# Editing an antibody Fv against a bacterial acyl-CoA-binding protein

Target, bacterial acyl-CoA-binding protein: MSDLASLFQTAQDEVVKLNDAPDVQTKLKLYALFKQASEGDVSGDRPGAINFVAQAKYDAWAKLKGVSSDGAKQQYIDLVEELKRNDS

Starting Fv, numbered sequentially along each chain: VH: EVQLVESGGGVVQPGGSLRLSCVASGFIFSISEDNWVRQAPGKGLEWVAFVIEINNKEYYAESVRGRFTISRDDSKNTVFLQMDSLRPEDTAIYYCAKDQEPLSSQDSGSLEQHWGQGTLVTVSS VL: QSALTQPASVSGSPGQSITISCTGTSSDVGALDSVSWYRQHPGEAPKAIIFDVNKRPSGISNRFSGSKFGNTASLTISGLQAEDEADYYCAAYTAKGKWLFGGGTKVTVL

Predicted complex (target, then binder):
């Protein structure tokens, strides 16, 4: 059983328990890291401009093109640990 | 489960003001677009305003521009509609509606849309 | 200027399919994949049933499907059931940040 996979799952469980919600850019980064770790590089068509949230999610994920699954997991874990340190 | 509760409706004279609130409860890790939509008695739906969490950009229907202001208090997960210079044609049930994109690991990425039950605003002399 | 045009009413028998049209201009409907459909039962808040022309929110039956051709979007309800009797509204966003609604279509199940 991989320690990285276990730590990644733990980070996912902990982030929804924060007292302070992260700002929107941090939420997008967490989403993008999760998608990169789980599904690899972004796929599918970029959503149309009127779909602001969907487009932002696609663009955040696209910025991670080429990051390995394990690299994305580690970045996700590190970001959640940072958020926990700053949580009220 | 996300739930939306509107409040602040009531009866007011033309030229008066009201402030509507829409309090959301439920999952907090989402990115949202917050809307006010109104429905005059016996009539269809009319969009009023929306604000987008991504950039806090505000959009207004022409019929309310300059009189209504949409805003958000992220710390209380609340959206407001400040209505000034009210007119009889503003009489309607006002719904808040929230389009949410969940960000948690287990979500499908499907759009989730939620509507409150509405709050009645009556503008009459 | 122009609202989205829907028929005032559409009816069908249980088990049949019906289609509701929503027509606008190229800037309202034709150019963007922005059309949404909302169902409203009497006395209730509206509920989204289709977004982005043909996508269903979570929990919406696959009996509801959407499409677009030219400046007309369509909502199709297959396997019509009594609970489908409601008002249906189309809506579209424009590039100028406006949300246009249709006038609504009353669906009657015979």
């Amino acid at each position: 059983m991989s320690d990285l996979a276990s730590l990644f799952q733990t980070a996912q469980d902990e982030v929804v328990k924060l007292n302070d919600a992260p700002d929107v850019q941090t939420k997008l980064k967490l989403y993008a890291l999760f998608k990169q770790a789980s599904e690899g590089d972004v796929s599918g068509d970029r959503p149309g401009a009127i779909n602001f949230v969907a487009q932002a999610k696609y663009d955040a994920w696209a910025k991670l093109k080429g990051v390995s699954s394990d690299g994305a997991k580690q970045q996700y874990i590190d970001l959640v640990e940072e958020l926990k340190r700053n949580d009220s | 489960e996300v739930q939306l509760v509107e409040s602040g409706g009531g009866v007011v004279q033309p030229g008066g003001s009201l402030r509507l609130s829409c309090v959301a409860s439920g999952f907090i890790f989402s990115i949202s677009e917050d809307n006010w939509v109104r429905q005059a008695p016996g009539k269809g739906l009319e969009w009023v305003a929306f604000v987008i969490e991504i950039n806090n950009k505000e959009y207004y229907a022409e019929s309310v521009r300059g009189r209504f202001t949409i805003s958000r208090d992220d710390s209380k997960n609340t959206v407001f509609l400040q209505m000034d210079s009210l007119r009889p044609e503003d009489t309607a049930i006002y719904y808040c509606a929230k389009d949410q994109e969940p960000l948690s690991s287990q979500d499908s990425g499907s759009l989730e849309q939620h509507w409150g039950q509405g709050t009645l605003v009556t503008v009459s002399s | 200027q122009s609202a989205l045009t829907q028929p005032a009413s559409v009816s069908g028998s249980p088990g049949q399919s019906i289609t509701i049209s929503c027509t606008g201009t190229s800037s309202d409907v034709g150019a963007l994949d922005s059309v949404s459909w909302y169902r409203q039962h009497p006395g209730e808040a509206p509920k989204a049933i289709i977004f982005d022309v043909n996508k269903r929110p979570s929990g919406i039956s696959n009996r509801f499907s959407g499409s677009k051709f030219g400046n007309t979007a369509s909502l199709t309800i297959s396997g019509l059931q009594a609970e489908d009797e409601a008002d249906y509204y189309c809506a579209a966003y424009t590039a100028k940040g406006k949300w246009l609604f249709g006038g609504g279509t009353k669906v009657t199940v015979l």

All structures and binding effects described here are computed predictions, not laboratory measurements.

1. The first round makes VH G109D in CDR-H3, where the glycine has no lasting contact with the target. The edit is predicted to boost binding, and this design becomes the reference on which further edits are made. The aspartate finds no steady partner either, so direct contacts do not explain the gain.

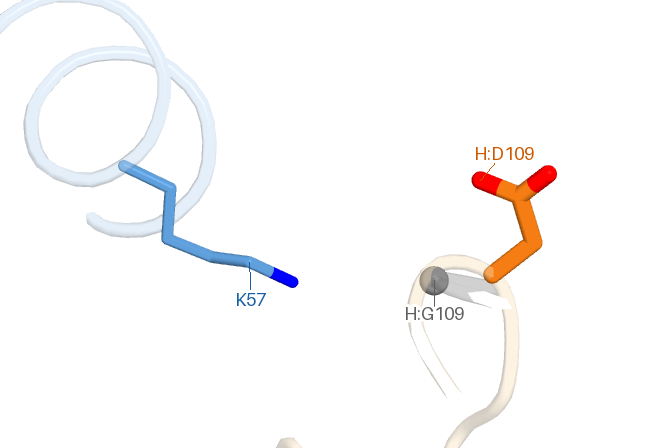
VH G109D near target K57, with the old side chain gray, the new one orange and target residues blue. In every panel, a dashed line is a polar contact in that particular model; the text goes by what most predictions agree on, which may be fewer bonds.

2. Next comes VH I54P+S108T. VH I54 rests against target L28, V53 and A56, while VH S108 grazes target K57. The pair ranks worse and is dropped. Proline loses target L28, threonine makes no steady contact, and packing elsewhere on target V24 and K57 is lost. Reduced nonpolar contact may be the cause.

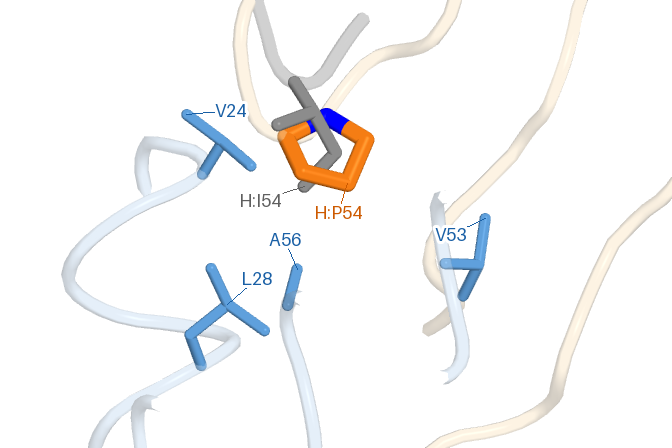
VH I54P with target V24, L28, V53 and A56.

3. VL S34L+T94F enlarges two residues that only brush target I50. The design ranks about level with the reference, which stays. Leucine merely skims target N51 and phenylalanine finds no partner. Elsewhere, VL L32 gains target I50 while VH I54 loses target L28, possibly an even trade.

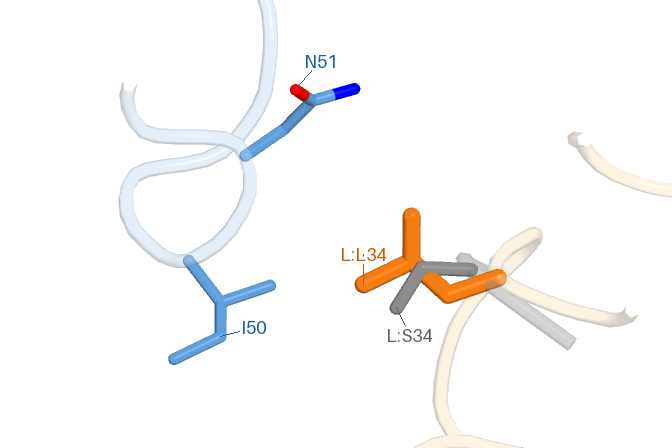
VL S34L with target I50 and N51.

4. VH L103I reshapes a side chain lying against target K27, Y31 and K57. Predicted binding is essentially unchanged, so leucine remains. Isoleucine holds only target K27, which VH I31 now also touches. The position seems to tolerate another aliphatic shape.

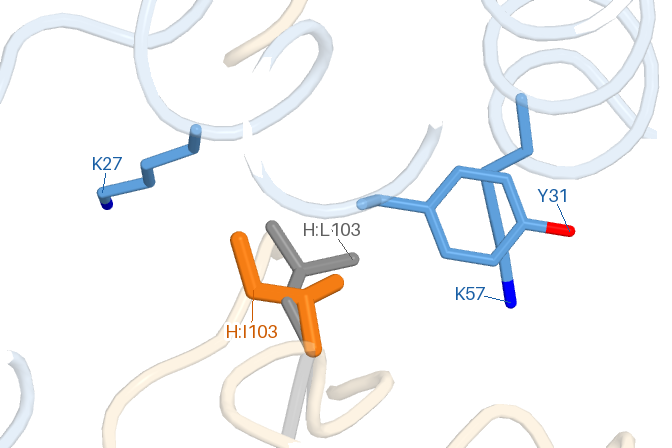
VH L103I with target K27, Y31 and K57.

5. This round tries VH E101I+P102E. The original glutamate touches target V53 and forms a salt bridge with target K57, which the proline hardly reaches. The pair scores alongside the reference and is not kept. Isoleucine retains target V53 but cannot form the bridge, and the new glutamate does not replace it. That bridge may therefore be dispensable.

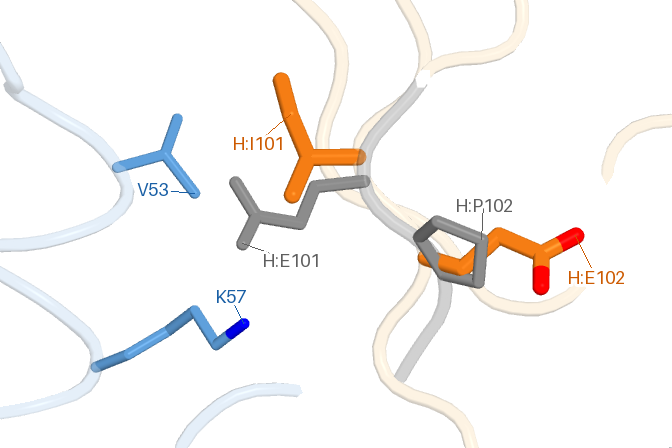
VH E101I+P102E with target V53 and K57.

6. VH I52L+S108P is combined with VL G97F. The isoleucine contacts target F52, the serine grazes target K57, and the glycine has no steady partner. The trio scores above the reference and replaces it. Leucine keeps target F52, VL F97 settles against target I50 and F52, and VL L32 also reaches target I50. Proline makes no stable contact but may stiffen CDR-H3. No single edit can be credited.

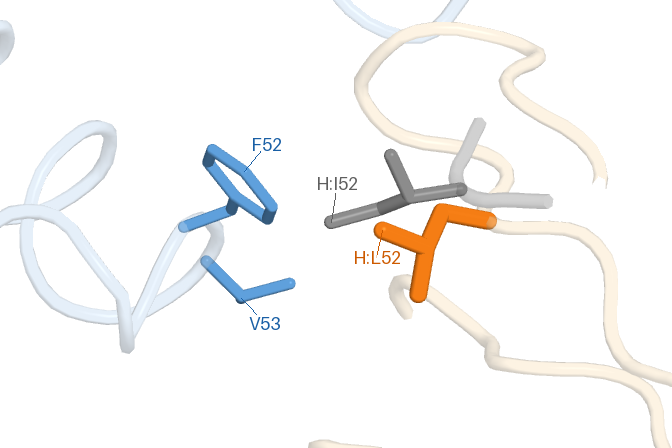
VH I52L with target F52 and V53.

7. VL F97N swaps the ring lying on target I50 and F52 for a small amide. The ranking hardly moves, and phenylalanine stays. Asparagine only brushes target I50, which suggests that the ring's contacts are not the main source of the previous gain.

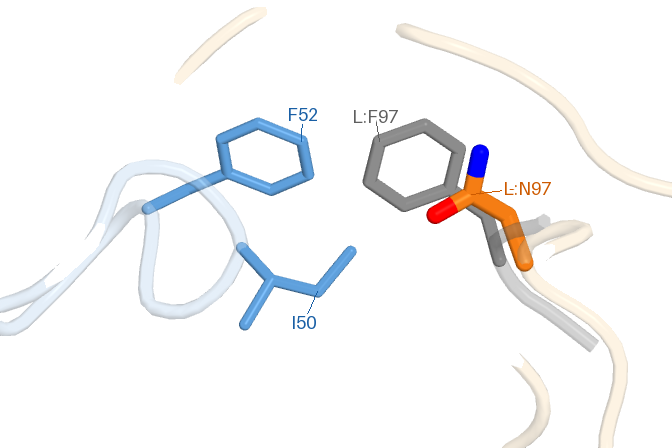
VL F97N with target I50 and F52.

8. VH E33I + VL A31N changes two residues that lack steady target contacts. The design ranks better and is carried forward. VH I33 now meets target F52 and VH F29 gains target V16, while VL N31 stays unengaged and VL L32 loses target I50. Replacing a charge with hydrocarbon beside an aromatic ring plausibly helps, though neither edit is tested alone.

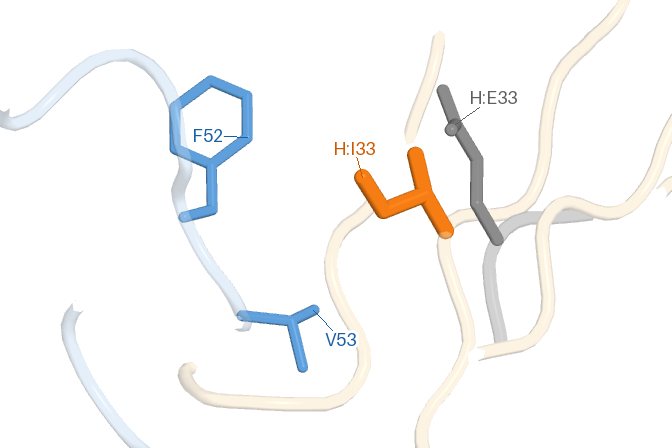
VH E33I with target F52 and V53.

9. In VH S30N+I33W, the outgoing serine makes a backbone hydrogen bond to target K27, and the isoleucine touches target F52. The pair is predicted to diminish binding sharply and is discarded. The hydrogen bond survives, while tryptophan contacts target V53 instead of F52. Its bulk may fit poorly, although the asparagine could share the blame.

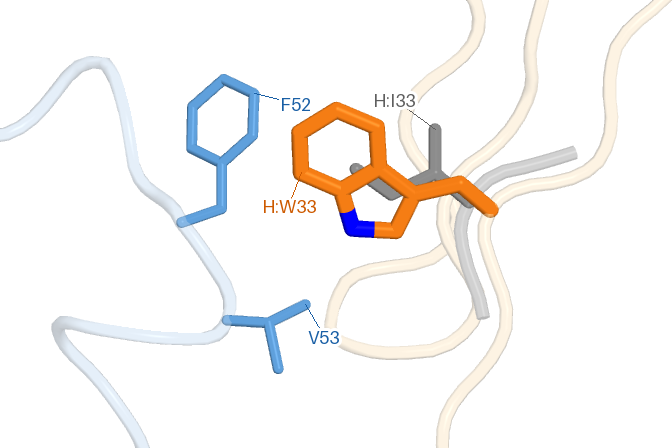
VH I33W with target F52 and V53.

10. VH L52K replaces the leucine resting on target F52. It scores far below the reference, so leucine is retained. Lysine still reaches the ring, but VH F50 loses it, and VH F29 loses target V15 and V16. Partly burying a charge strips away its water, a likely cost on this nonpolar patch.

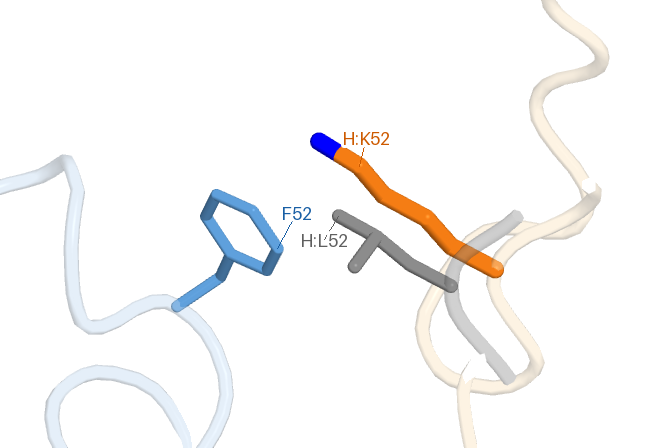
VH L52K with target F52.

11. VH S30P+S105T alters two serines. The first bonds through its backbone to target K27, and the second hydrogen-bonds to target Q12 and lies against target F34. The result ranks worse and is set aside. Proline preserves the backbone bond, though nearby CDR-H1 packing rearranges. Threonine loses target Q12 and scarcely reaches F34. Either disturbance could account for the decline.

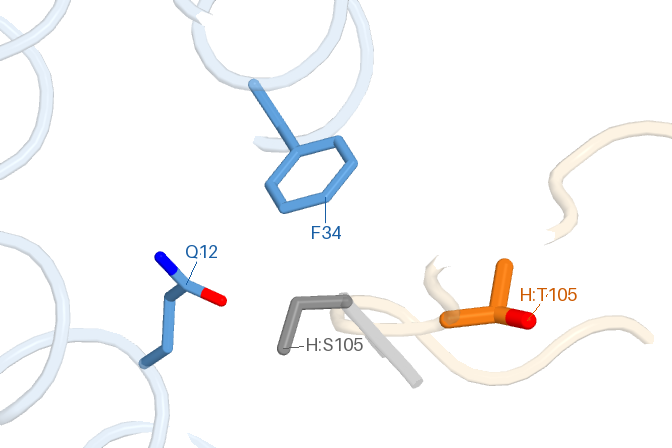
VH S105T with target Q12 and F34.

12. VH P102S + VL Y93R replaces a proline skimming target K57 and a tyrosine against target I50. Together they are predicted to boost binding, giving a new reference. Serine makes a backbone hydrogen bond to target K57, and VH E101 gains packing on that lysine. Arginine keeps target I50, while VH I33 loses target F52. Removing proline may free the backbone to bond, but the arginine could also contribute.

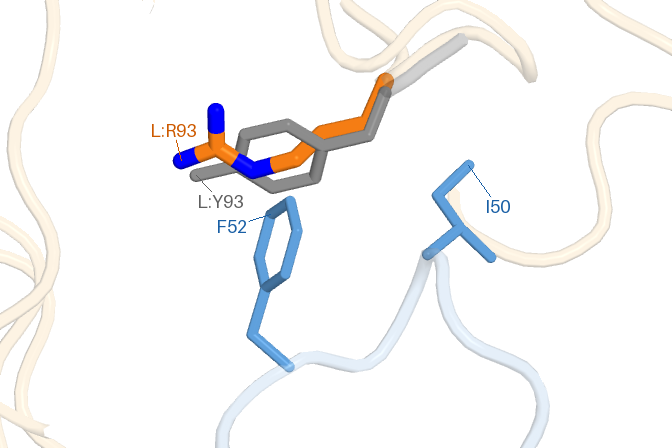
VL Y93R with target I50 and F52.

13. VH L52V+S105I revisits the leucine on target F52 and the serine on target Q12 and F34. Scoring below the reference, the pair is left behind. Both new side chains keep those neighbors, but isoleucine has no hydroxyl to bond with target Q12. That loss echoes round 11, although valine's shorter reach may matter too.

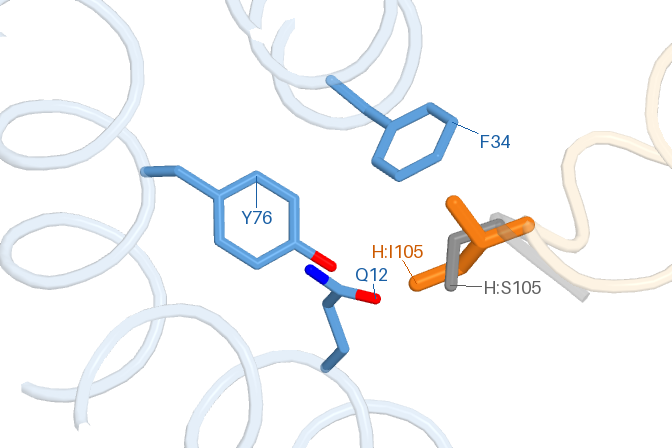
VH S105I with target Q12, F34 and Y76.

14. VH S102G removes the side chain from a residue whose backbone bonds to target K57. The edit ranks better and joins the reference. The bond persists, so it needs no serine hydroxyl. Glycine probably adopts the required backbone shape more easily than serine or proline.

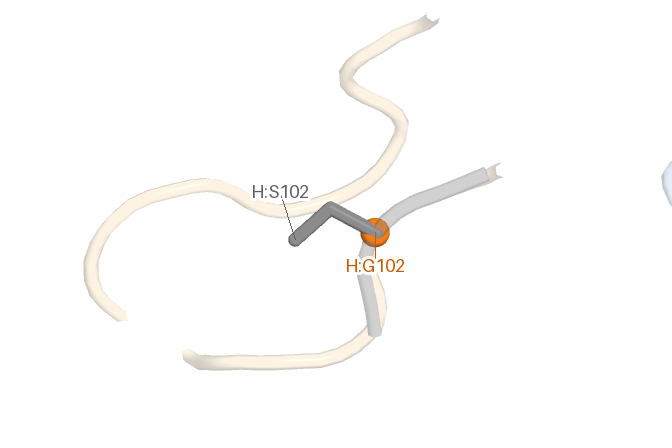
VH S102G, with no target residue close enough to be drawn.

15. VH I28T+L103V changes an isoleucine with no steady partner and the leucine against target K27, Y31 and K57. This design scores above the reference and is adopted. Threonine stays unengaged, and valine keeps the leucine's partners. VH P108 gains target F34, and VL R93 registers contact with target I50. Since isoleucine at VH 103 is neutral, valine's smaller size may help the loop settle, but its effect is not isolated.

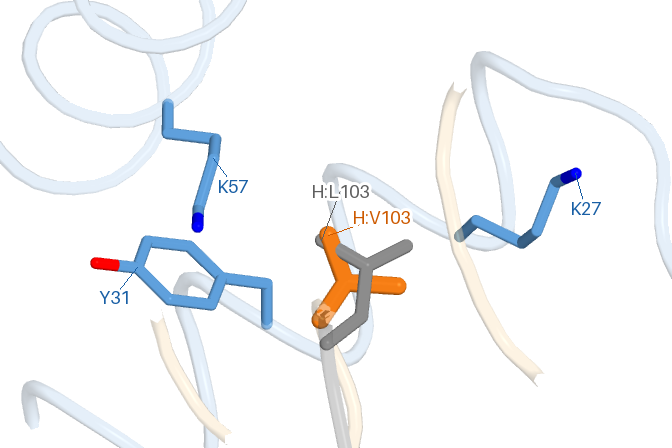
VH L103V with target K27, Y31 and K57.

16. VH S104M+S105F+P108Q enlarges three CDR-H3 residues. VH S104 grazes target V16, VH S105 engages target Q12 and F34, and VH P108 lies on target Y31 and F34. The design ranks far worse, and the reference stands. Methionine rests on target V16, phenylalanine keeps the serine's neighbors without its hydrogen bond, and glutamine shifts to target K35 and K57. VH D109 loses a hydrogen bond to target Y31 and a salt bridge with target K57. The added bulk or the loss of proline probably displaces the loop.

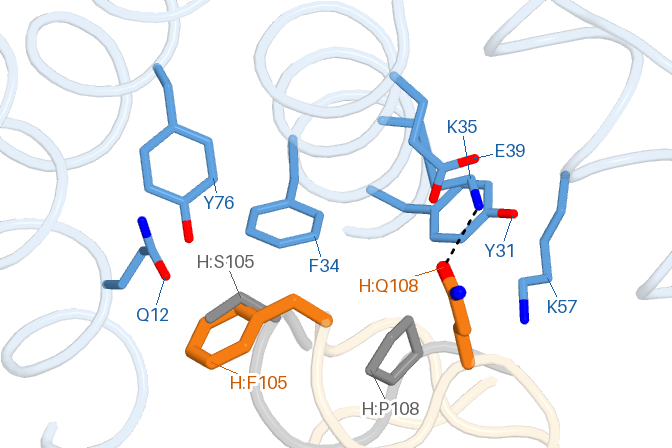
VH S105F+P108Q with target Q12, Y31, F34, K35, E39, K57 and Y76.

The best design comes from round 15 and ranks far better than the start, with a confidently predicted interface. It carries VH I28T+E33I+I52L+P102G+L103V+S108P+G109D and VL A31N+Y93R+G97F.

Final Fv: VH: EVQLVESGGGVVQPGGSLRLSCVASGFTFSISIDNWVRQAPGKGLEWVAFVLEINNKEYYAESVRGRFTISRDDSKNTVFLQMDSLRPEDTAIYYCAKDQEGVSSQDPDSLEQHWGQGTLVTVSS VL: QSALTQPASVSGSPGQSITISCTGTSSDVGNLDSVSWYRQHPGEAPKAIIFDVNKRPSGISNRFSGSKFGNTASLTISGLQAEDEADYYCAARTAKFKWLFGGGTKVTVL

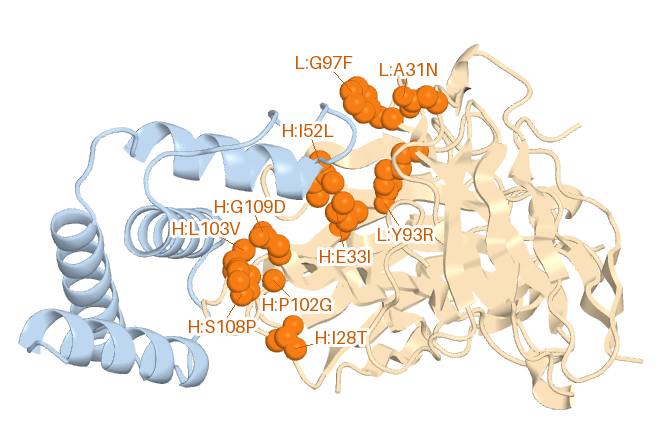
The final complex, with the target pale blue, the binder pale orange and side chains that differ from the start as orange spheres.

Against this target, the predictions favor largely nonpolar cover for target I50, F52 and V53. VH I31, I33, F50, L52 and Y59 supply it, with VL R93 and the replaceable VL F97 alongside. Medium aliphatic side chains appear to suit VH 33 and 52. Around target K27, VH F29 provides aromatic packing, VH S30 a backbone bond and VH E53 a salt bridge.

In CDR-H3, the predictions favor compact residues: glycine at VH 102, valine at 103, serine at 105 to bond with target Q12, and proline at 108 against target Y31 and F34. They also favor aspartate at VH 109, which in the final model engages target Y31, K35 and K57. They disfavor lysine at VH 52 and, on the evidence of combined edits only, tryptophan at VH 33, proline at VH 54 and larger replacements for VH S105.